# Mutating an antibody against a pyridoxamine 5'-phosphate oxidase domain protein

Our target was a pyridoxamine 5'-phosphate oxidase N-terminal domain-containing protein from Actinomycetota.

Target sequence: MPSIDSEDARQRFASARVATLGTTNPAGEVDLVPITFAVDDDRLVSAVDHKPKTTVRLQRLDNIRANPRVTVLAHRYDEEWDGLWWVRVRGDARVVSTGQHHRQAVDSLVAKYPQLVDTPPTGSVIIVEIDEWLAWTARRSEQAGG

Starting antibody Fv, with VH and VL each numbered sequentially: VH: QVQLQESGPGLVKPSETLSLTCTVSGFSLIDTLLHWVRQAPGKGLEWLGVIDIDGNTDYNTPFTSRLTISVDTSKNQFSLKLSSVTAADTAVYYCARGVERVIDHWGQGTLVTVSS VL: EIVLTQSPDFQSVTPKEKVTITCRASQSVYIYLHWYQQKPDQSPKLLIKHASQLESGIPSRFSGSGSGTDFTLTINSLEAEDAATYYCQQTNSYPWTFGQGTKLEIK

Predicted structure:
Amino acid sequence: MPSIDSEDARQRFASARVATLGTTNPAGEVDLVPITFAVDDDRLVSAVDHKPKTTVRLQRLDNIRANPRVTVLAHRYDEEWDGLWWVRVRGDARVVSTGQHHRQAVDSLVAKYPQLVDTPPTGSVIIVEIDEWLAWTARRSEQAGG
Amino acid sequence: QVQLQESGPGLVKPSETLSLTCTVSGFSLIDTLLHWVRQAPGKGLEWLGVIDIDGNTDYNTPFTSRLTISVDTSKNQFSLKLSSVTAADTAVYYCARGVERVIDHWGQGTLVTVSS
Amino acid sequence: EIVLTQSPDFQSVTPKEKVTITCRASQSVYIYLHWYQQKPDQSPKLLIKHASQLESGIPSRFSGSGSGTDFTLTINSLEAEDAATYYCQQTNSYPWTFGQGTKLEIK
Repeated sequence: MPSIDSEDARQRFASARVATLGTTNPAGEVDLVPITFAVDDDRLVSAVDHKPKTTVRLQRLDNIRANPRVTVLAHRYDEEWDGLWWVRVRGDARVVSTGQHHRQAVDSLVAKYPQLVDTPPTGSVIIVEIDEWLAWTARRSEQAGG
Repeated sequence: QVQLQESGPGLVKPSETLSLTCTVSGFSLIDTLLHWVRQAPGKGLEWLGVIDIDGNTDYNTPFTSRLTISVDTSKNQFSLKLSSVTAADTAVYYCARGVERVIDHWGQGTLVTVSS
Repeated sequence: EIVLTQSPDFQSVTPKEKVTITCRASQSVYIYLHWYQQKPDQSPKLLIKHASQLESGIPSRFSGSGSGTDFTLTINSLEAEDAATYYCQQTNSYPWTFGQGTKLEIK
């Protein structure tokens, strides 16, 4: 099955406001959680944001530290089924809580989500180095319909 | 009962490497950062740098070429190495815990004297 | 680098007086400004975090105010045990920086 145009897939994924992150837990099962995220080329970043006074051990971070291989899915459901699509990326994730890559990740998220301008993420960030893109769209070729 | 304890030699010769260890207990390292701060005798506080449990660091600008901070989570230890020391590096060195962008606990500090 | 300037550098004060220490940042640090107390031969101790939040276990005579570039630490009724050096610190951006300190002594 051929993938769609890589520029189209990247544009759809980067524009999505929510995606689903899949990580592998200690039992070997997939844990799925919704994330907000930003993408630059083949790098995905997502912040883990908790209220100040709360220290919570997040299963997704422990999963990544034990097994860095993750999957992220963005999709669109539409009652007009010609508008359906999904994009799935895979890559190796790491957790970053300080340093230049943390600052760059926060800047990317603030640029995408106006809600973060006055309250930027201060906690850990997940950074995924994407090495696999797969996409599907129901929409007929743009060349066929104009 | 958050505890941070600095350890290492109190005397270091000029041009050598200052090496300190901070041993921590009584808290989870998740969502925390370890900072190193120093204070020359009779002077103010100087922030040196920070590390997370995954090994990512930020250093204060004057120290970027001489300072290395590292972590060993299996031992609950963080380390500081400062190379090519001079008398200007004589100070009390603190390790400290950062949570939610604030340092909320400090070790007792250890004096390191750089002397011929 | 964000520079924090405290005023005054030194103040000799009488018990029960109200003491005000200021900290001015060279650019906005929003609410990421904190206050520490350091007594002779002791480690710093956190008093106020995020501009105005009193740390647990700190006496209520201490309070903090401000945002952006101008911040104030207030001791409403000074006690003899409050003789110490006080530092502000910003954590808005790296490198984190401290003010030069304000030394309070008891007359």

Every structure and binding outcome here came from prediction, not measurement.

## 1. VL Tyr30Phe

Let's begin in CDR-L1, where VL Tyr30 had no lasting contact with the target. Introducing Tyr30Phe left predicted affinity about the same, so the starting sequence remained our working design. The phenylalanine only grazed target Asp118 and Thr119, and the missing hydroxyl had apparently contributed little.

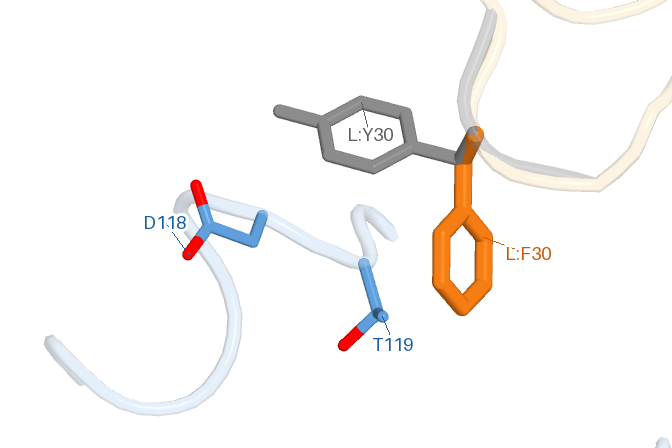
VL Tyr30Phe, with the old binder overlaid on the new pose, the old side chain gray, the new one orange, and target Asp118 and Thr119 blue. The close-ups each come from a single predicted structure, whose polar contacts are dashed; the discussion ignores those that don't recur across predictions.

## 2. VH Ile30Thr

Over in CDR-H1, VH Ile30 brushed Asp62 and Arg65 on a target helix. The Ile30Thr variant was predicted to gain affinity and became the working design. Threonine kept those light contacts and just reached target Arg57, while VH Asn56 lost its hydrogen bond to the backbone of target Val95. Perhaps a smaller, less greasy side chain better suited this charged surface.

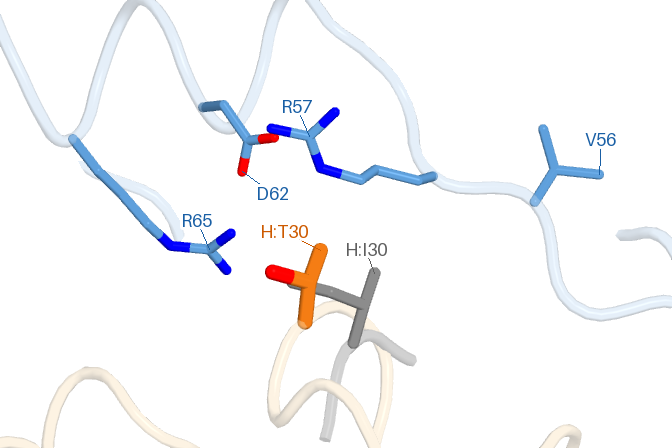
VH Ile30Thr with target Arg57, Asp62 and Arg65.

## 3. VH Thr30Pro and Thr57Ser, VL Asn92Leu and Trp96Leu

Now, that same threonine changed alongside VH Thr57, which skimmed target Thr98 and Gly99 from CDR-H2, and VL Asn92 and Trp96, which made no steady contact from CDR-L3. In silico, the combination raised affinity greatly, and all four mutations entered the working design.

VH Pro30 nestled against target Leu61, Asp62 and Arg65, its backbone hydrogen-bonding to that arginine, and VL Leu92 met target Pro120. VH Ser57 kept the same faint contacts, and VL Leu96 remained unengaged. Elsewhere, VH Asp31 gained a hydrogen bond to target His50, and VH Glu100 settled against target His50 and Thr122, while packing on target Val95 and Val96 was lost. Proline may have stiffened its loop while VL Leu92 added nonpolar contact, but we cannot credit any one mutation.

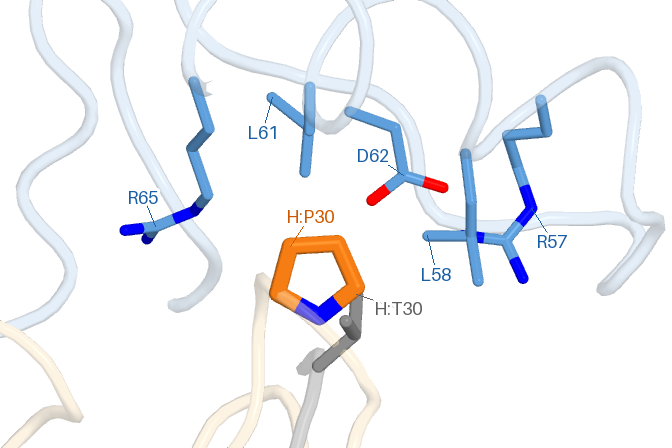
VH Thr30Pro with target Leu61, Asp62 and Arg65.

## 4. VL Thr91Asp

VL Thr91, in CDR-L3, lay just within reach of target Thr122. With Thr91Asp, binding was expected to fall far below that of the working design. Aspartate kept the faint contact, but VH Glu100 came away from target His50. One possibility is that a charge was poorly accommodated here.

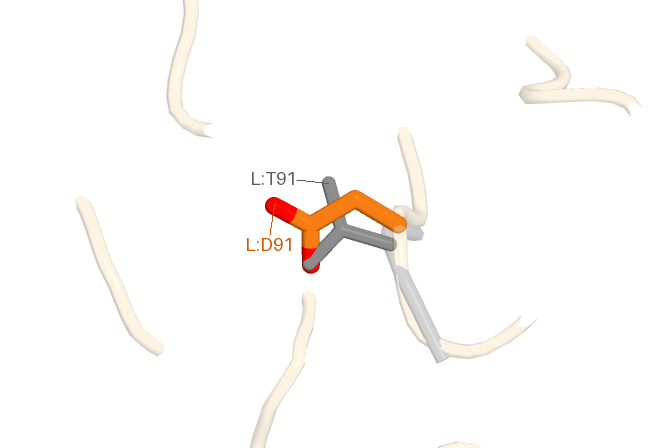
VL Thr91Asp, with no target residue near enough to draw.

## 5. VH Pro30Gln and Ile53Leu, VL Leu92Phe and Tyr94Arg

Consider what these positions held: VH Pro30 and Ile53 leaned on target Arg65, VL Leu92 lay against target Pro120, and VL Tyr94 hydrogen-bonded to target Thr98. The variant behaved in the model as a severely compromised binder and was dropped. No reliable pose emerged, so contacts could not tell us why.

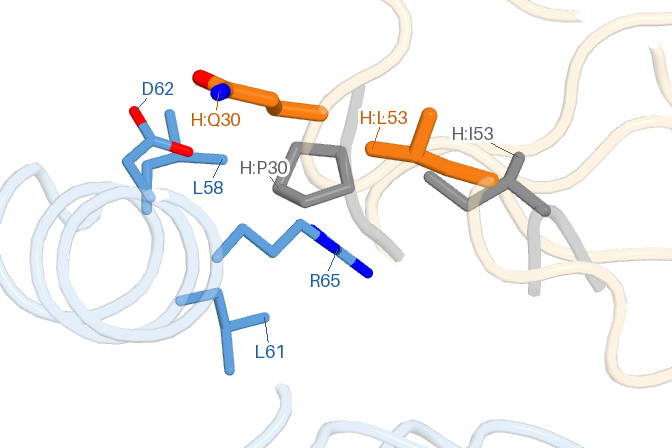
VH Pro30Gln and Ile53Leu with target Leu58, Leu61, Asp62 and Arg65.

## 6. VH Val50Tyr, Ser57Thr, Glu100Leu and Arg101Gln

VH Val50 rested on target Thr98, which VH Ser57 grazed. In CDR-H3, VH Glu100 met target His50, Thr122 and Gly123, and VH Arg101 shared that threonine. Introducing these mutations sharply lowered predicted affinity, and the working design stood. The pose was uncertain, so crowding by tyrosine and disruption of CDR-H3 are only guesses.

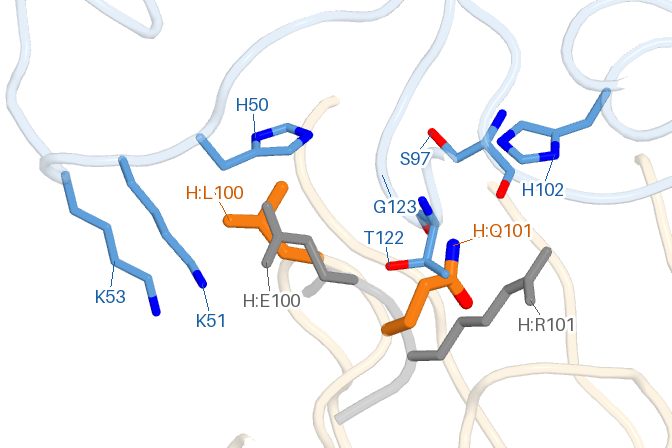
VH Glu100Leu and Arg101Gln, overlaid on the working design's pose, with target His50, Lys53, Thr122 and Gly123.

## 7. VH Pro30Thr, Asp31Asn, Asp52Glu and Ile53Val

VH Pro30 and Ile53 both touched target Arg65, and VH Asp31 hydrogen-bonded to target His50. VH Asp52 sat against target Ser97 and Thr98, bonding to the serine's backbone. This variant was predicted to lose a great deal of affinity and was set aside.

The pose shifted. VH Asn31 bonded to target Arg65 and VH Glu52 to the backbone of target Ser97 and Thr98. But VH Thr30 scarcely reached the arginine, VH Val53 lost contact, and VH Asp54 lost its salt bridge to it. New hydrogen bonds, including some from CDR-H3, apparently could not offset a looser fit against the helix.

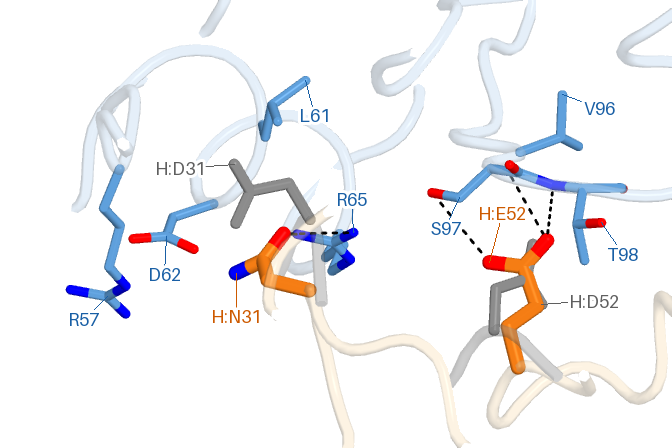
VH Asp52Glu and Asp31Asn with target Arg65, Val96, Ser97 and Thr98.

## 8. VL Tyr30Glu

Back to VL Tyr30, which in the working design now rested on target Asp118. In silico, Tyr30Glu lowered affinity, so tyrosine stayed. Glutamate still touched that aspartate, and repulsion between the negative charges was a likely cost. VH Asp31 also traded its bond to target His50 for contact with target Leu61.

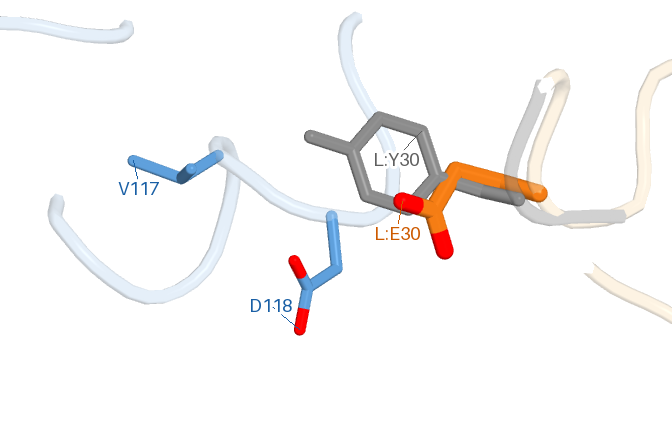
VL Tyr30Glu with target Val117 and Asp118.

## 9. VL Thr91Asn

Recall that VL Thr91 only grazed target Thr122. Once Thr91Asn was in place, binding was expected to decrease steeply, and threonine was retained. Asparagine made no steady target contact, and VH Asp31 lost its bond to target His50. Since asparagine is neutral, charge alone could not explain both results at this position. Threonine's branched shape may have supported the surrounding loops.

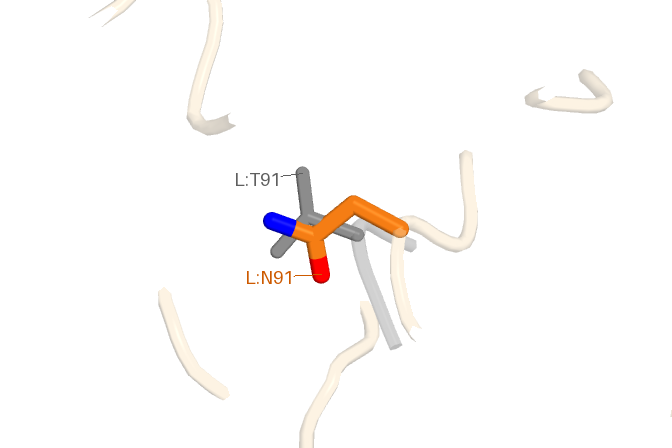
VL Thr91Asn, with no target residue close enough to show.

## 10. VH Asp52Glu, Asp54Asn and Asp58Ser, VL Tyr30Arg

Here were the acids of CDR-H2: VH Asp52 bonded to the backbone of target Ser97, VH Asp54 paired with target Arg65, and VH Asp58 held target Thr98, Gly99 and Arg103. VL Tyr30 touched target Asp118. The variant was modelled as a far weaker binder and went no further. It had no dependable pose, though removing the acids that paired with target arginines was a plausible cost.

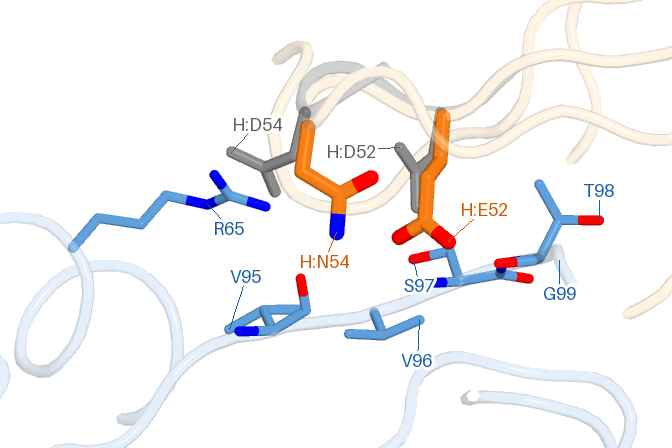
VH Asp52Glu and Asp54Asn, overlaid on the working design's pose, with target Arg65 and Val95 through Gly99.

## 11. VH Asp52Glu

What about changing VH Asp52 alone, where it lay against target Ser97 and Thr98? Introducing Asp52Glu lowered predicted affinity, and aspartate stayed. Glutamate reached target Val96 and hydrogen-bonded to the side chain of target Ser97 and the backbone of Ser97 and Thr98. Those contacts did not explain the loss, although a longer side chain may have been costlier to hold still.

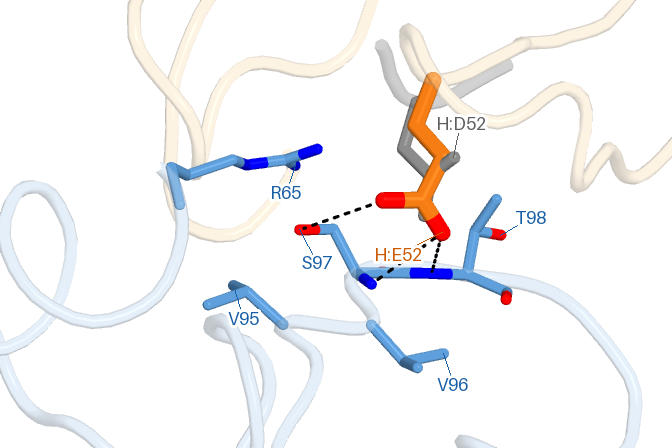
VH Asp52Glu with target Val96, Ser97 and Thr98.

## 12. VH Asp31His

VH Asp31 sat against target His50 and hydrogen-bonded to it. The Asp31His variant was predicted to lose affinity and was not kept. The new histidine instead touched target Leu61 and bonded to target Asp62, while VH Pro30 lost contact with that leucine. The ring may have disturbed its neighbour's fit.

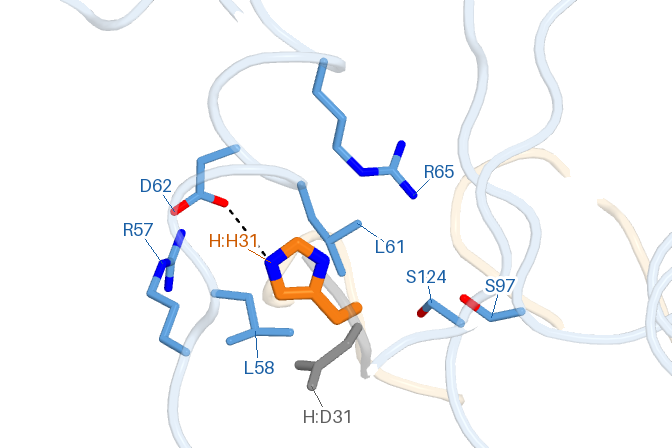
VH Asp31His with target Leu61, Asp62 and Arg65.

## 13. VH Pro30Thr, Asp52Glu, Ile53Val and Asp54Gly

VH Pro30, Ile53 and Asp54 all converged on target Arg65, while VH Asp52 held target Ser97. In silico, these mutations cut affinity heavily, leaving the working design unchanged. VH Thr30 kept the backbone bond to the arginine and VH Glu52 engaged target Val96 through Thr98, but VH Val53 and Gly54 made no lasting contact. VH Asp31 left target His50 to pair with target Arg65, landing near the like charge of target Asp62. That was probably a poor substitute for the earlier arrangement.

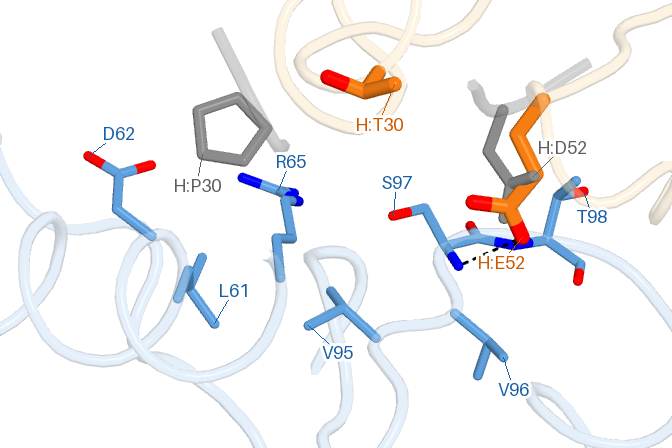
VH Asp52Glu and Pro30Thr with target Asp62, Arg65, Ser97 and Thr98.

## 14. VL Tyr30His

Take VL Tyr30 again, beside target Asp118. With Tyr30His, binding was expected to stay about level with the working design, which was retained. Histidine lay against target Thr119, suggesting that this position tolerated different rings. Notice that VH Asp31 lost its bond to target His50 here too, so that bond alone probably did not explain the earlier losses.

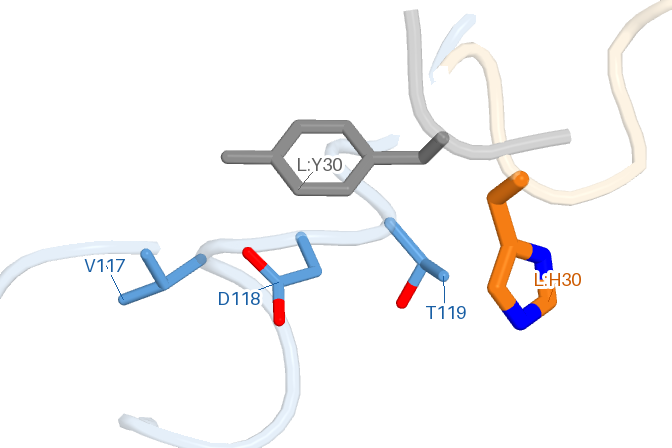
VL Tyr30His with target Val117, Asp118 and Thr119.

## What the predictions favored

The best design overall was variant 3, predicted to bind far better than the start. It carried VH Ile30Pro and Thr57Ser with VL Asn92Leu and Trp96Leu.

Final sequence: VH: QVQLQESGPGLVKPSETLSLTCTVSGFSLPDTLLHWVRQAPGKGLEWLGVIDIDGNSDYNTPFTSRLTISVDTSKNQFSLKLSSVTAADTAVYYCARGVERVIDHWGQGTLVTVSS VL: EIVLTQSPDFQSVTPKEKVTITCRASQSVYIYLHWYQQKPDQSPKLLIKHASQLESGIPSRFSGSGSGTDFTLTINSLEAEDAATYYCQQTLSYPLTFGQGTKLEIK

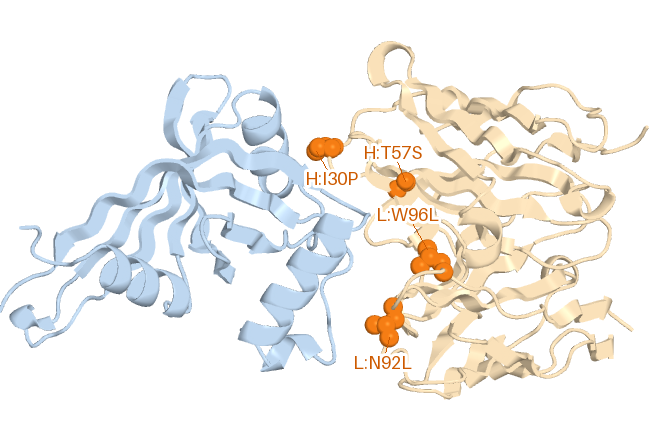
The final complex, with the target pale blue, the binder pale orange, and side chains that differ from the start as orange spheres.

So what should you take home? At the target helix, the predictions favored surrounding Arg65 with a compact VH Pro30, a nonpolar VH Ile53 and an acidic VH Asp54. Around target Ser97 through Gly99, they favored short acids at VH 52 and 58, the latter also pairing with target Arg103. Nonpolar VH Leu33 and Val50 cradled target Thr98, and VL Tyr94 hydrogen-bonded to it. Across target Thr119 through Gly123, the interface rested on aromatic VL Tyr32, nonpolar VL Leu92, and the long side chains of VH Glu100 and Arg101. Many of these residues were changed only in groups, or never, so their individual importance remained an inference.

Where single mutations gave clearer evidence, the predictions favored keeping threonine at VL 91 despite its slight contact, and aspartate over histidine at VH 31. They also favored avoiding a longer acid at VH 52, even with its extra hydrogen bonds, and a negative charge at VL 30 beside target Asp118.